# Substitutions in a minibinder against a PilZ domain-containing protein

The target is a PilZ domain-containing protein from Alphaproteobacteria.

Target sequence: MAGGAQLSVTDMRRSTRHPVDYPVIGEHRDRGDLRLHVCNISAHGFMVDEVPELARGDRVIIRLPIVGRIEAYCIWTTDDRAGFQFERIIRVDQFEDMIRELQPNPRLRRRS

Starting binder: SSKELNELYSLNSDFFDMMPEKPRKEFARFILDFMKKNGGSLAYYAKNPEAFHKFFSKASREYVKYLAKLKQ

Here is the predicted structure of the unmutated complex.
Amino acid sequence: MAGGAQLSVTDMRRSTRHPVDYPVIGEHRDRGDLRLHVCNISAHGFMVDEVPELARGDRVIIRLPIVGRIEAYCIWTTDDRAGFQFERIIRVDQFEDMIRELQPNPRLRRRS
Amino acid sequence: SSKELNELYSLNSDFFDMMPEKPRKEFARFILDFMKKNGGSLAYYAKNPEAFHKFFSKASREYVKYLAKLKQ
């Protein structure tokens, strides 16, 4: 089992949800490029609030700072939001660096 | 069970809290069923978060396959 080590209590805080303002292109196999707006992100997945007729089961590849290209699967949708699960959890060190790039405004930084 | 659902939610509350109730329950029930079929337990994953995260990613991929079957 890759990784093996247990997360500490401090590491669990890094899996928390972070508000972001990140427009991104989602590459969809059948529909081509979709304009997505990521409004919330964790190491496990993200939420978008611009919903270009997404359906559960849709698969997109997005590019994130530090992390690079990563695939995600649409797990749920509403009229105005959709939630995605990454194909893998983002490593803690990459996630922290990514959040610094996505949240340069102090108002958007993690709140305890 | 309701107890099991709540325990699963606590293992990834940030992800589940974003979900509306109906799809949240649907996804969570699938995950619990998949966990049991694969010999896993909530107690083990509560003590082994890295293993849980890998399991959760795998379960999500299987859920997408499951959804595709329902459309047929």
């Amino acid at each position: 089992m890759a990784g093996g080590a247990q997360l500490s209590v401090t590491d669990m805080r890094r899996s928390t949800r972070h508000p972001v303002d990140y427009p991104v292109i989602g590459e969809h196999r059948d529909r081509g490029d979709l304009r997505l707006h990521v409004c919330n992100i964790s190491a496990h997945g993200f939420m978008v609030d611009e919903v270009p007729e997404l359906a559960r089961g849709d698969r997109v590849i997005i590019r994130l700072p530090i992390v690079g290209r990563i695939e995600a699967y649409c797990i749920w949708t509403t009229d105005d939001r959709a939630g995605f699960q990454f194909e893998r959890i983002i490593r803690v060190d990459q996630f922290e660096d990514m959040i610094r790039e996505l949240q340069p405004n102090p108002r958007l930084r993690r709140r305890s | 069970s309701s107890k099991e659902l709540n325990e699963l939610y606590s293992l990834n509350s940030d992800f589940f809290d974003m979900m509306p109730e109906k799809p949240r329950k649907e996804f969570a029930r699938f995950i619990l069923d998949f966990m049991k079929k694969n010999g896993g337990s909530l107690a083990y994953y509560a003590k082994n978060p890295e293993a849980f995260h890998k399991f959760f990613s795998k379960a999500s991929r299987e859920y997408v396959k499951y959804l595709a079957k329902l459309k047929q």

All structures and binding outcomes here are a model's in silico predictions, not measurements.

## Contacts around target H44, Q85 and Y73

The first candidate combines N12K, F15A, P20E and F56M. Binder N12 lies against target H44, F15 and F56 against target Q85, and P20 against target W76 and T78. Together, the substitutions are predicted to diminish binding sharply. The model cannot place this binder reliably. Losing two aromatic rings beside target Q85 may contribute, but no substitution is isolated.

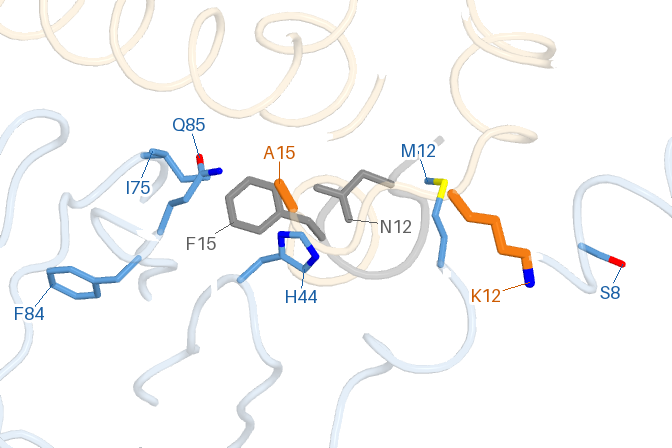
F15A and N12K near target H44, I75, F84 and Q85, with old side chains gray, new ones orange and target residues blue. These views use one predicted model apiece and draw its polar contacts as dashes; the text counts only contacts that most of the models share.

The second candidate pairs E50H, at a binder position without a stable target contact, with V64Y, where the valine rests on target G57 and Y73. It ranks lower than the starting design, and its placement is uncertain. Tyrosine may be too bulky for the valine's space, though E50H could also matter.

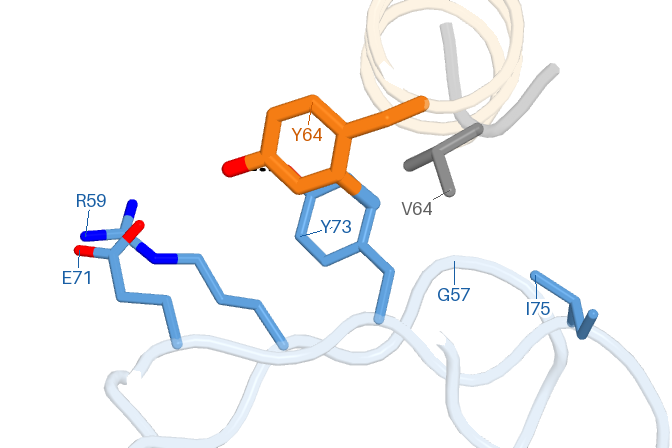
V64Y with target G57, R59, Y73 and I75.

N12A shortens the binder loop residue that lies against target H44. Predicted affinity rises substantially, and this candidate becomes the current lead. The alanine makes no lasting target contact, but nearby binder D14 leaves target R17 and forms hydrogen bonds with target S42 and H44. Removing the asparagine plausibly lets the aspartate settle into this polar site.

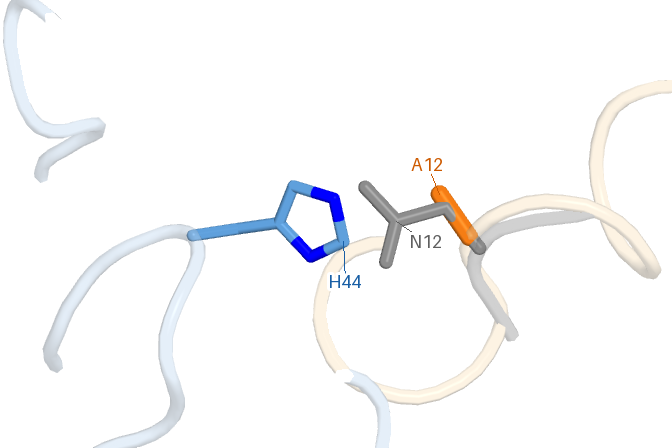
N12A beside target H44.

Next come F56M and K71R, both in binder helix 5. F56 sits against target H44 and Q85, while K71 only grazes target A55, R56 and D58. The candidate ranks worse than the current lead. Binder R71 hydrogen-bonds to the backbone of target R56, and binder D17 gains a salt bridge with target R17. However, M56 has no stable partner, binder D14 loses target S42, and binder F15 loses target I75. The phenylalanine may support these surrounding contacts, although it is never changed alone.

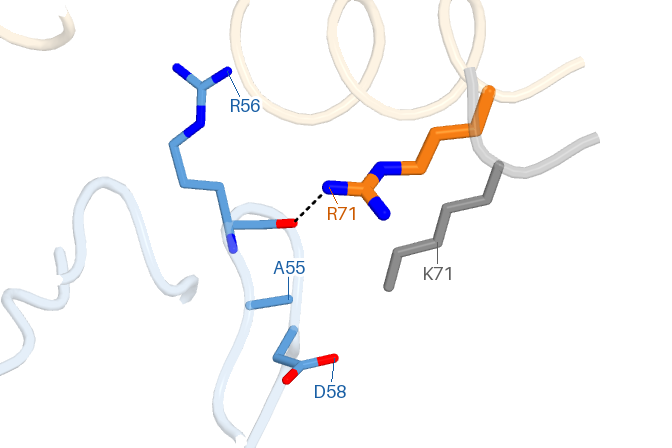
K71R with target A55, R56 and D58.

## The target's charged patches and the I75 surface

Another candidate carries E26D, P49R, E50L and R61M. Binder E26 forms a salt bridge with target R56, P49 has no regular partner, E50 lies near the like-charged target D11, and R61 rests on target Y73. By the model, this binder is far less likely to bind. Its shorter D26 hardly reaches target R56, R49 only brushes target M12, L50 finds no stable contact, and M61 lies against target E87. Binder D14, F15 and F27 also lose target S42, F84 and I75, respectively. These losses probably outweigh any relief of repulsion at position 50.

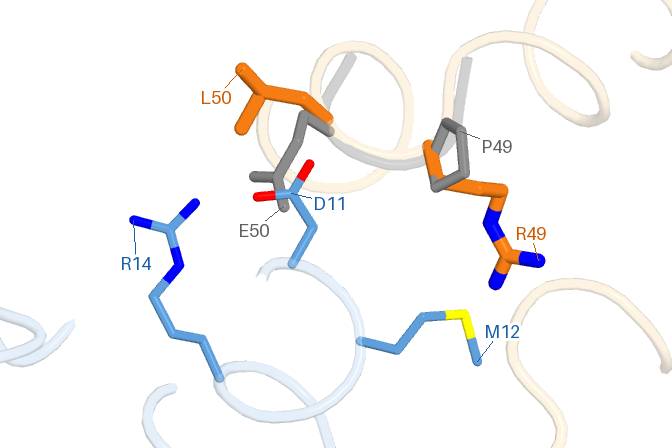
E50L and P49R with target D11, M12 and R14, the earlier binder overlaid on the candidate's pose.

Y63R replaces a binder tyrosine that hydrogen-bonds to target R56 and rests on target I75. Predicted affinity falls steeply, and no dependable binding arrangement emerges. Arginine probably covers the isoleucine less well than a ring does, while bringing positive charge close to target R56.

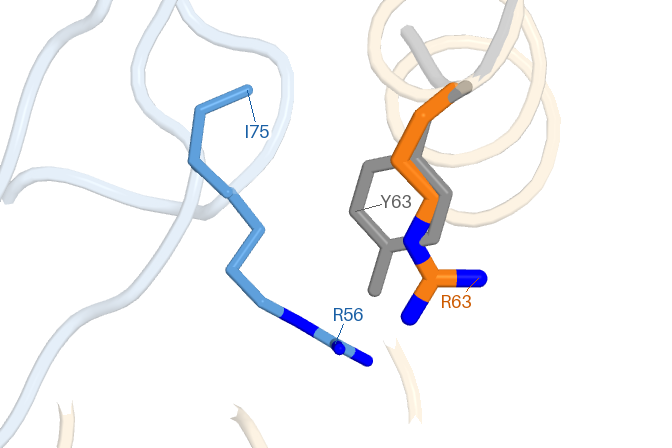
Y63R overlaid on the current lead's pose, with target R56 and I75.

D14Y alters the helix 2 aspartate that lies along target S15, T16 and S42 and hydrogen-bonds to target S42 and H44. This candidate ranks lower. The tyrosine touches target H44 and makes a backbone hydrogen bond to target R17, but both original hydrogen bonds disappear. Binder H53 gains contact with target H44, while binder F15 loses target F84. The site appears to suit a compact hydrogen-bond acceptor better than a large ring.

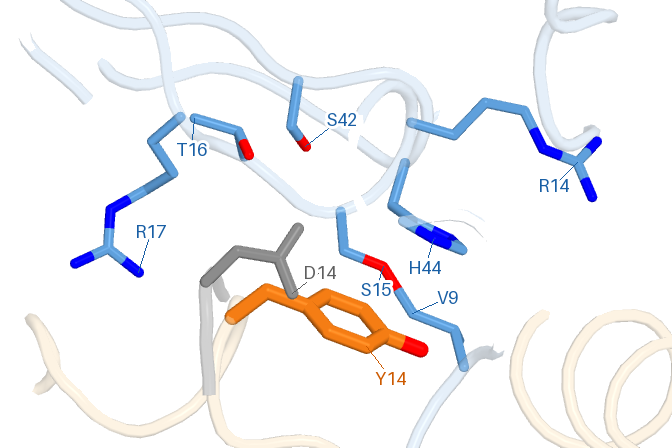
D14Y with target S15, T16, R17, S42 and H44.

The following candidate combines P20S and E50R. Binder P20 is a loop residue against target W76 and T78, and E50 is near target D11. The pair is predicted to diminish binding greatly, leaving the binder's position unresolved. Proline stiffens loops and fits well against aromatic rings, so its loss is a plausible cause, but the charge reversal cannot be excluded.

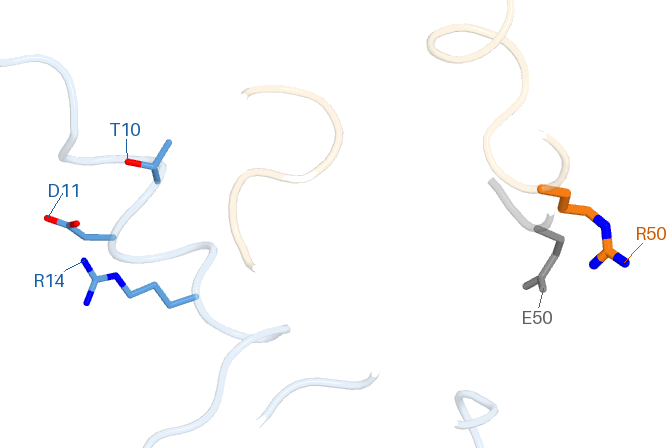
E50R with target T10, D11 and R14.

M18K, E26R, F27P and Y63R are then introduced together. Binder M18 contacts target R17, N40 and M47, E26 and Y63 engage target R56, and F27 and Y63 cover target I75. The candidate ranks far worse, with no reliable docking arrangement. Y63R is already sufficient for a large drop. The others may compound it by adding positive charge near target arginines and putting a proline within helix 3.

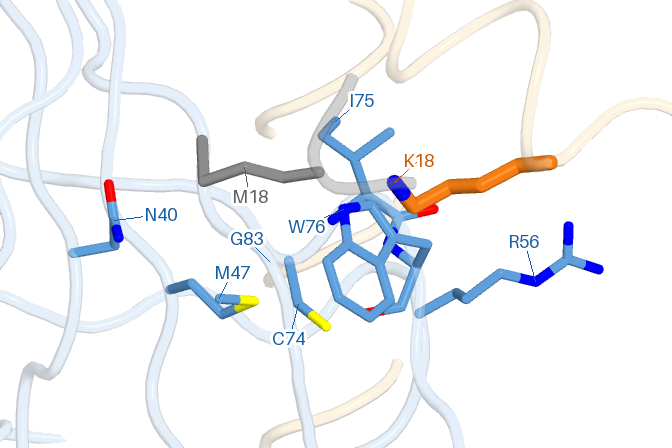
M18K overlaid on the current lead's pose, with target N40, M47 and W76.

## Helix 5 and the surface from target W76 to I89

R61Y changes the binder arginine lying against target Y73. The model finds this candidate less likely to bind. The tyrosine keeps the same partner, so the contacts offer no clear explanation.

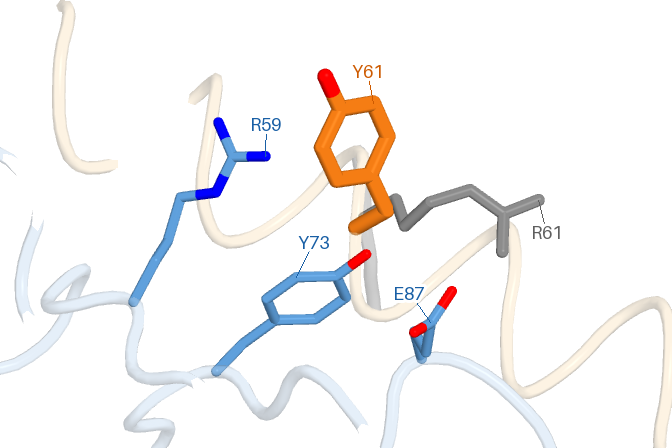
R61Y with target R59, Y73 and E87.

Y63F removes only the hydroxyl from the binder residue that touches target I75 and hydrogen-bonds to target R56. Predicted affinity falls. Phenylalanine retains the I75 contact but cannot make the hydrogen bond. Together with the larger drop for Y63R, this suggests that both ring and hydroxyl contribute.

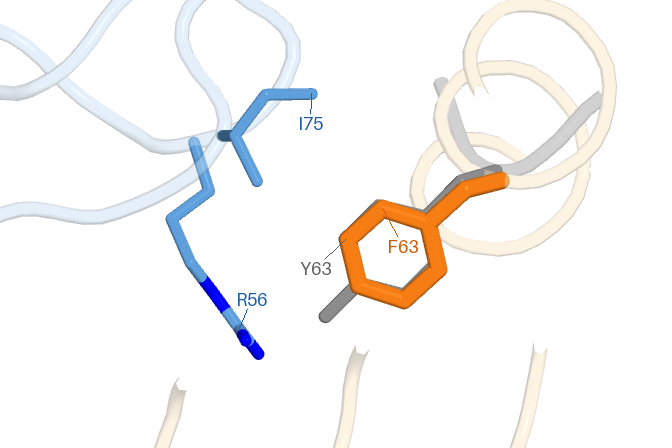
Y63F with target R56 and I75.

N6K and S60G form the next candidate. Binder N6, in helix 1, has no consistent target contact, while S60 touches and hydrogen-bonds to target Q85. The pair is predicted to boost binding strongly and is carried forward in the current lead. K6 also lacks a stable partner, and G60 only skims target I75 and Q85, but the backbone of binder F56 now hydrogen-bonds to target Q85. Removing the serine may free the glutamine for this interaction, though neither substitution is tested alone.

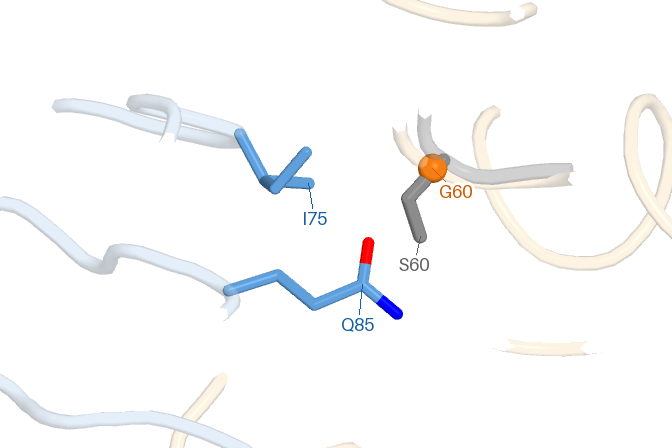
S60G with target I75 and Q85.

A68K lengthens a helix 5 residue that has no persistent target contact. Predicted affinity is essentially unchanged, and the current lead stays. The lysine merely brushes target R59, consistent with a peripheral position.

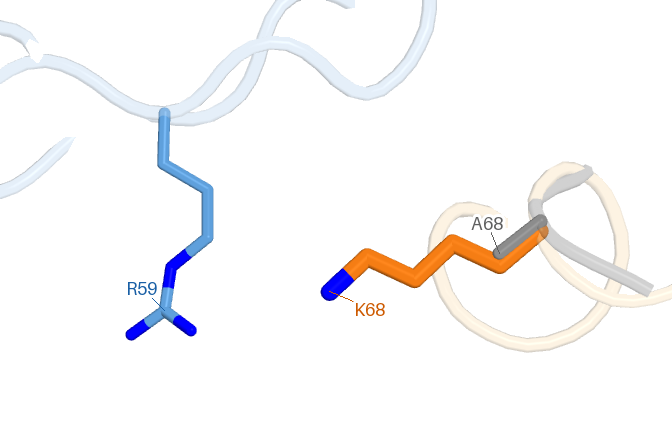
A68K beside target R59.

P20F and F27E alter the binder residues resting on target W76 and I75, respectively. The candidate ranks much lower and cannot be positioned with confidence. A carboxylate is a poor partner for isoleucine, and phenylalanine lacks proline's loop constraint, so either could be responsible.

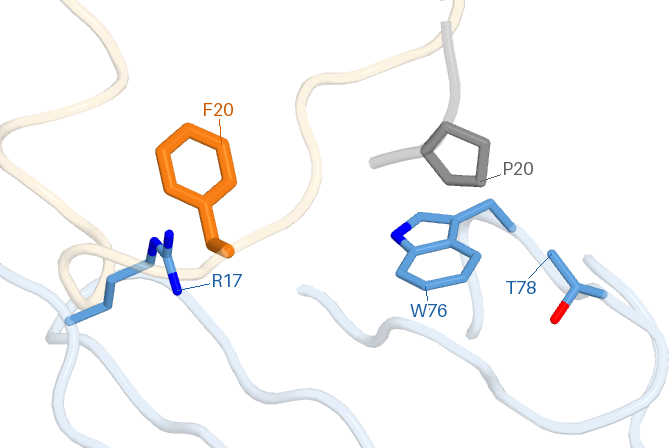
P20F overlaid on the current lead's pose, with target R17, W76 and T78.

S57Y and G60L enlarge two helix 5 residues. Binder S57 lightly touches the target from Q85 to I89, and G60 skims target I75 and Q85. The candidate ranks about level with the current lead and is not retained. Y57 lies against target E87 and R88 and hydrogen-bonds to the I89 backbone, while L60 contacts target Y73, I75 and Q85. The binder shifts, gaining contacts through F15, D17 and M18, but its D14 loses target T16 and S42. Gains and losses appear to cancel.

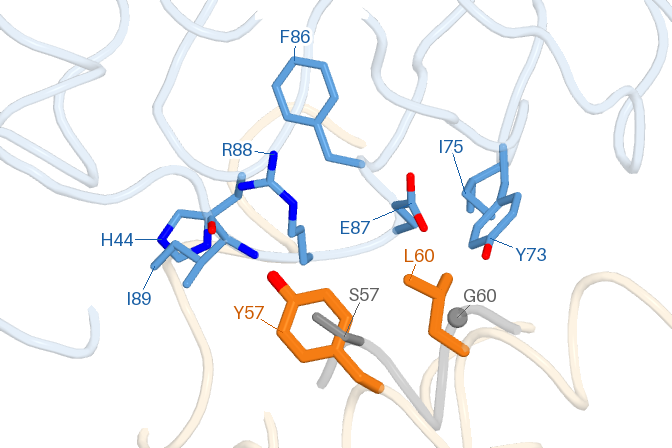
S57Y and G60L with target Y73, I75, E87, R88 and I89.

A further candidate combines F27Y, D33K, H53D and S57D. Binder F27 rests on target I75, D33 has no stable partner, H53 contacts target I89, and S57 grazes target Q85 through I89. Predicted affinity rises, making this the current lead. Y27 keeps target I75 and adds a hydrogen bond to target Q85, while K33 remains unengaged. D53 keeps target I89, forms a salt bridge with target R14 and hydrogen-bonds to target H44. D57 lies against target R88 and hydrogen-bonds to the I89 backbone. Binder S13 and D14 also gain backbone-to-backbone hydrogen bonds with target R14. Acidic side chains plausibly complement this arginine-rich region, but the credit cannot be divided among the substitutions.

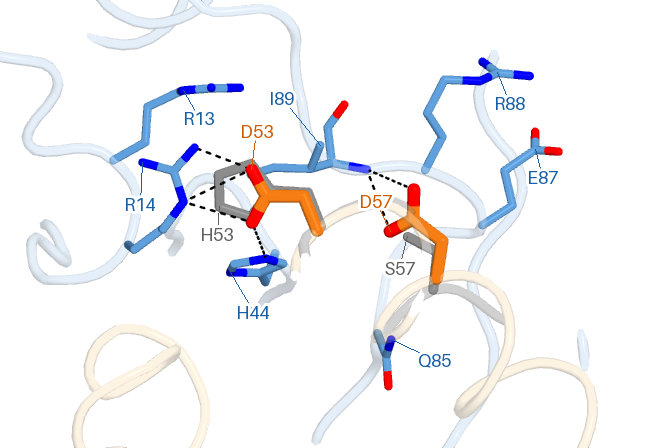
H53D and S57D with target R14, H44, R88 and I89.

## The interface as a whole

The best design carries N6K, N12A, F27Y, D33K, H53D, S57D and S60G. It ranks far higher than the starting binder, and its interface is modelled with confidence.

Final binder: SSKELKELYSLASDFFDMMPEKPRKEYARFILKFMKKNGGSLAYYAKNPEAFDKFFDKAGREYVKYLAKLKQ

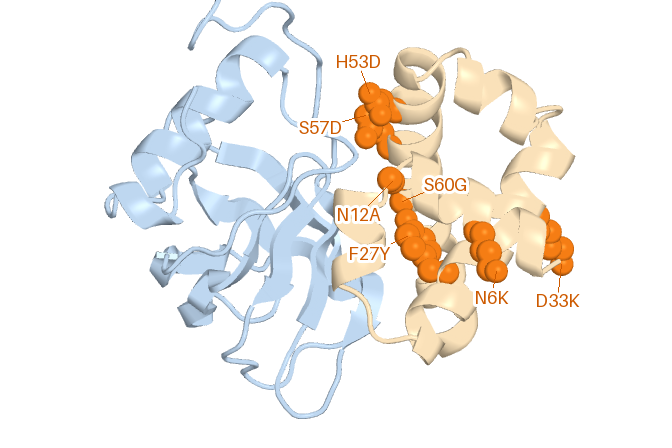
The final complex, with the target pale blue, the binder pale orange and side chains that differ from the start as orange spheres.

The predictions favor a binder that meets the target's polar and basic patches with acids and covers its I75 and W76 with nonpolar surface. Single substitutions give the firmest guidance: alanine over asparagine at binder position 12, aspartate at 14 for target S42 and H44, arginine over tyrosine at 61, and tyrosine at 63 for target R56 and I75.

Grouped substitutions more tentatively favor E26 opposite target R56, and aspartates at 53 and 57 near target R14 and R88. They also support aromatic rings at binder positions 15, 27 and 56 around target I75 and Q85, proline at 20 against target W76, and a compact valine at 64. Glycine at 60 accompanies a large predicted gain, although leucine is tolerated there alongside S57Y.

The predictions argue against positive charge facing target R56, charge against target I75, and added bulk that costs binder D14 its hydrogen bonds.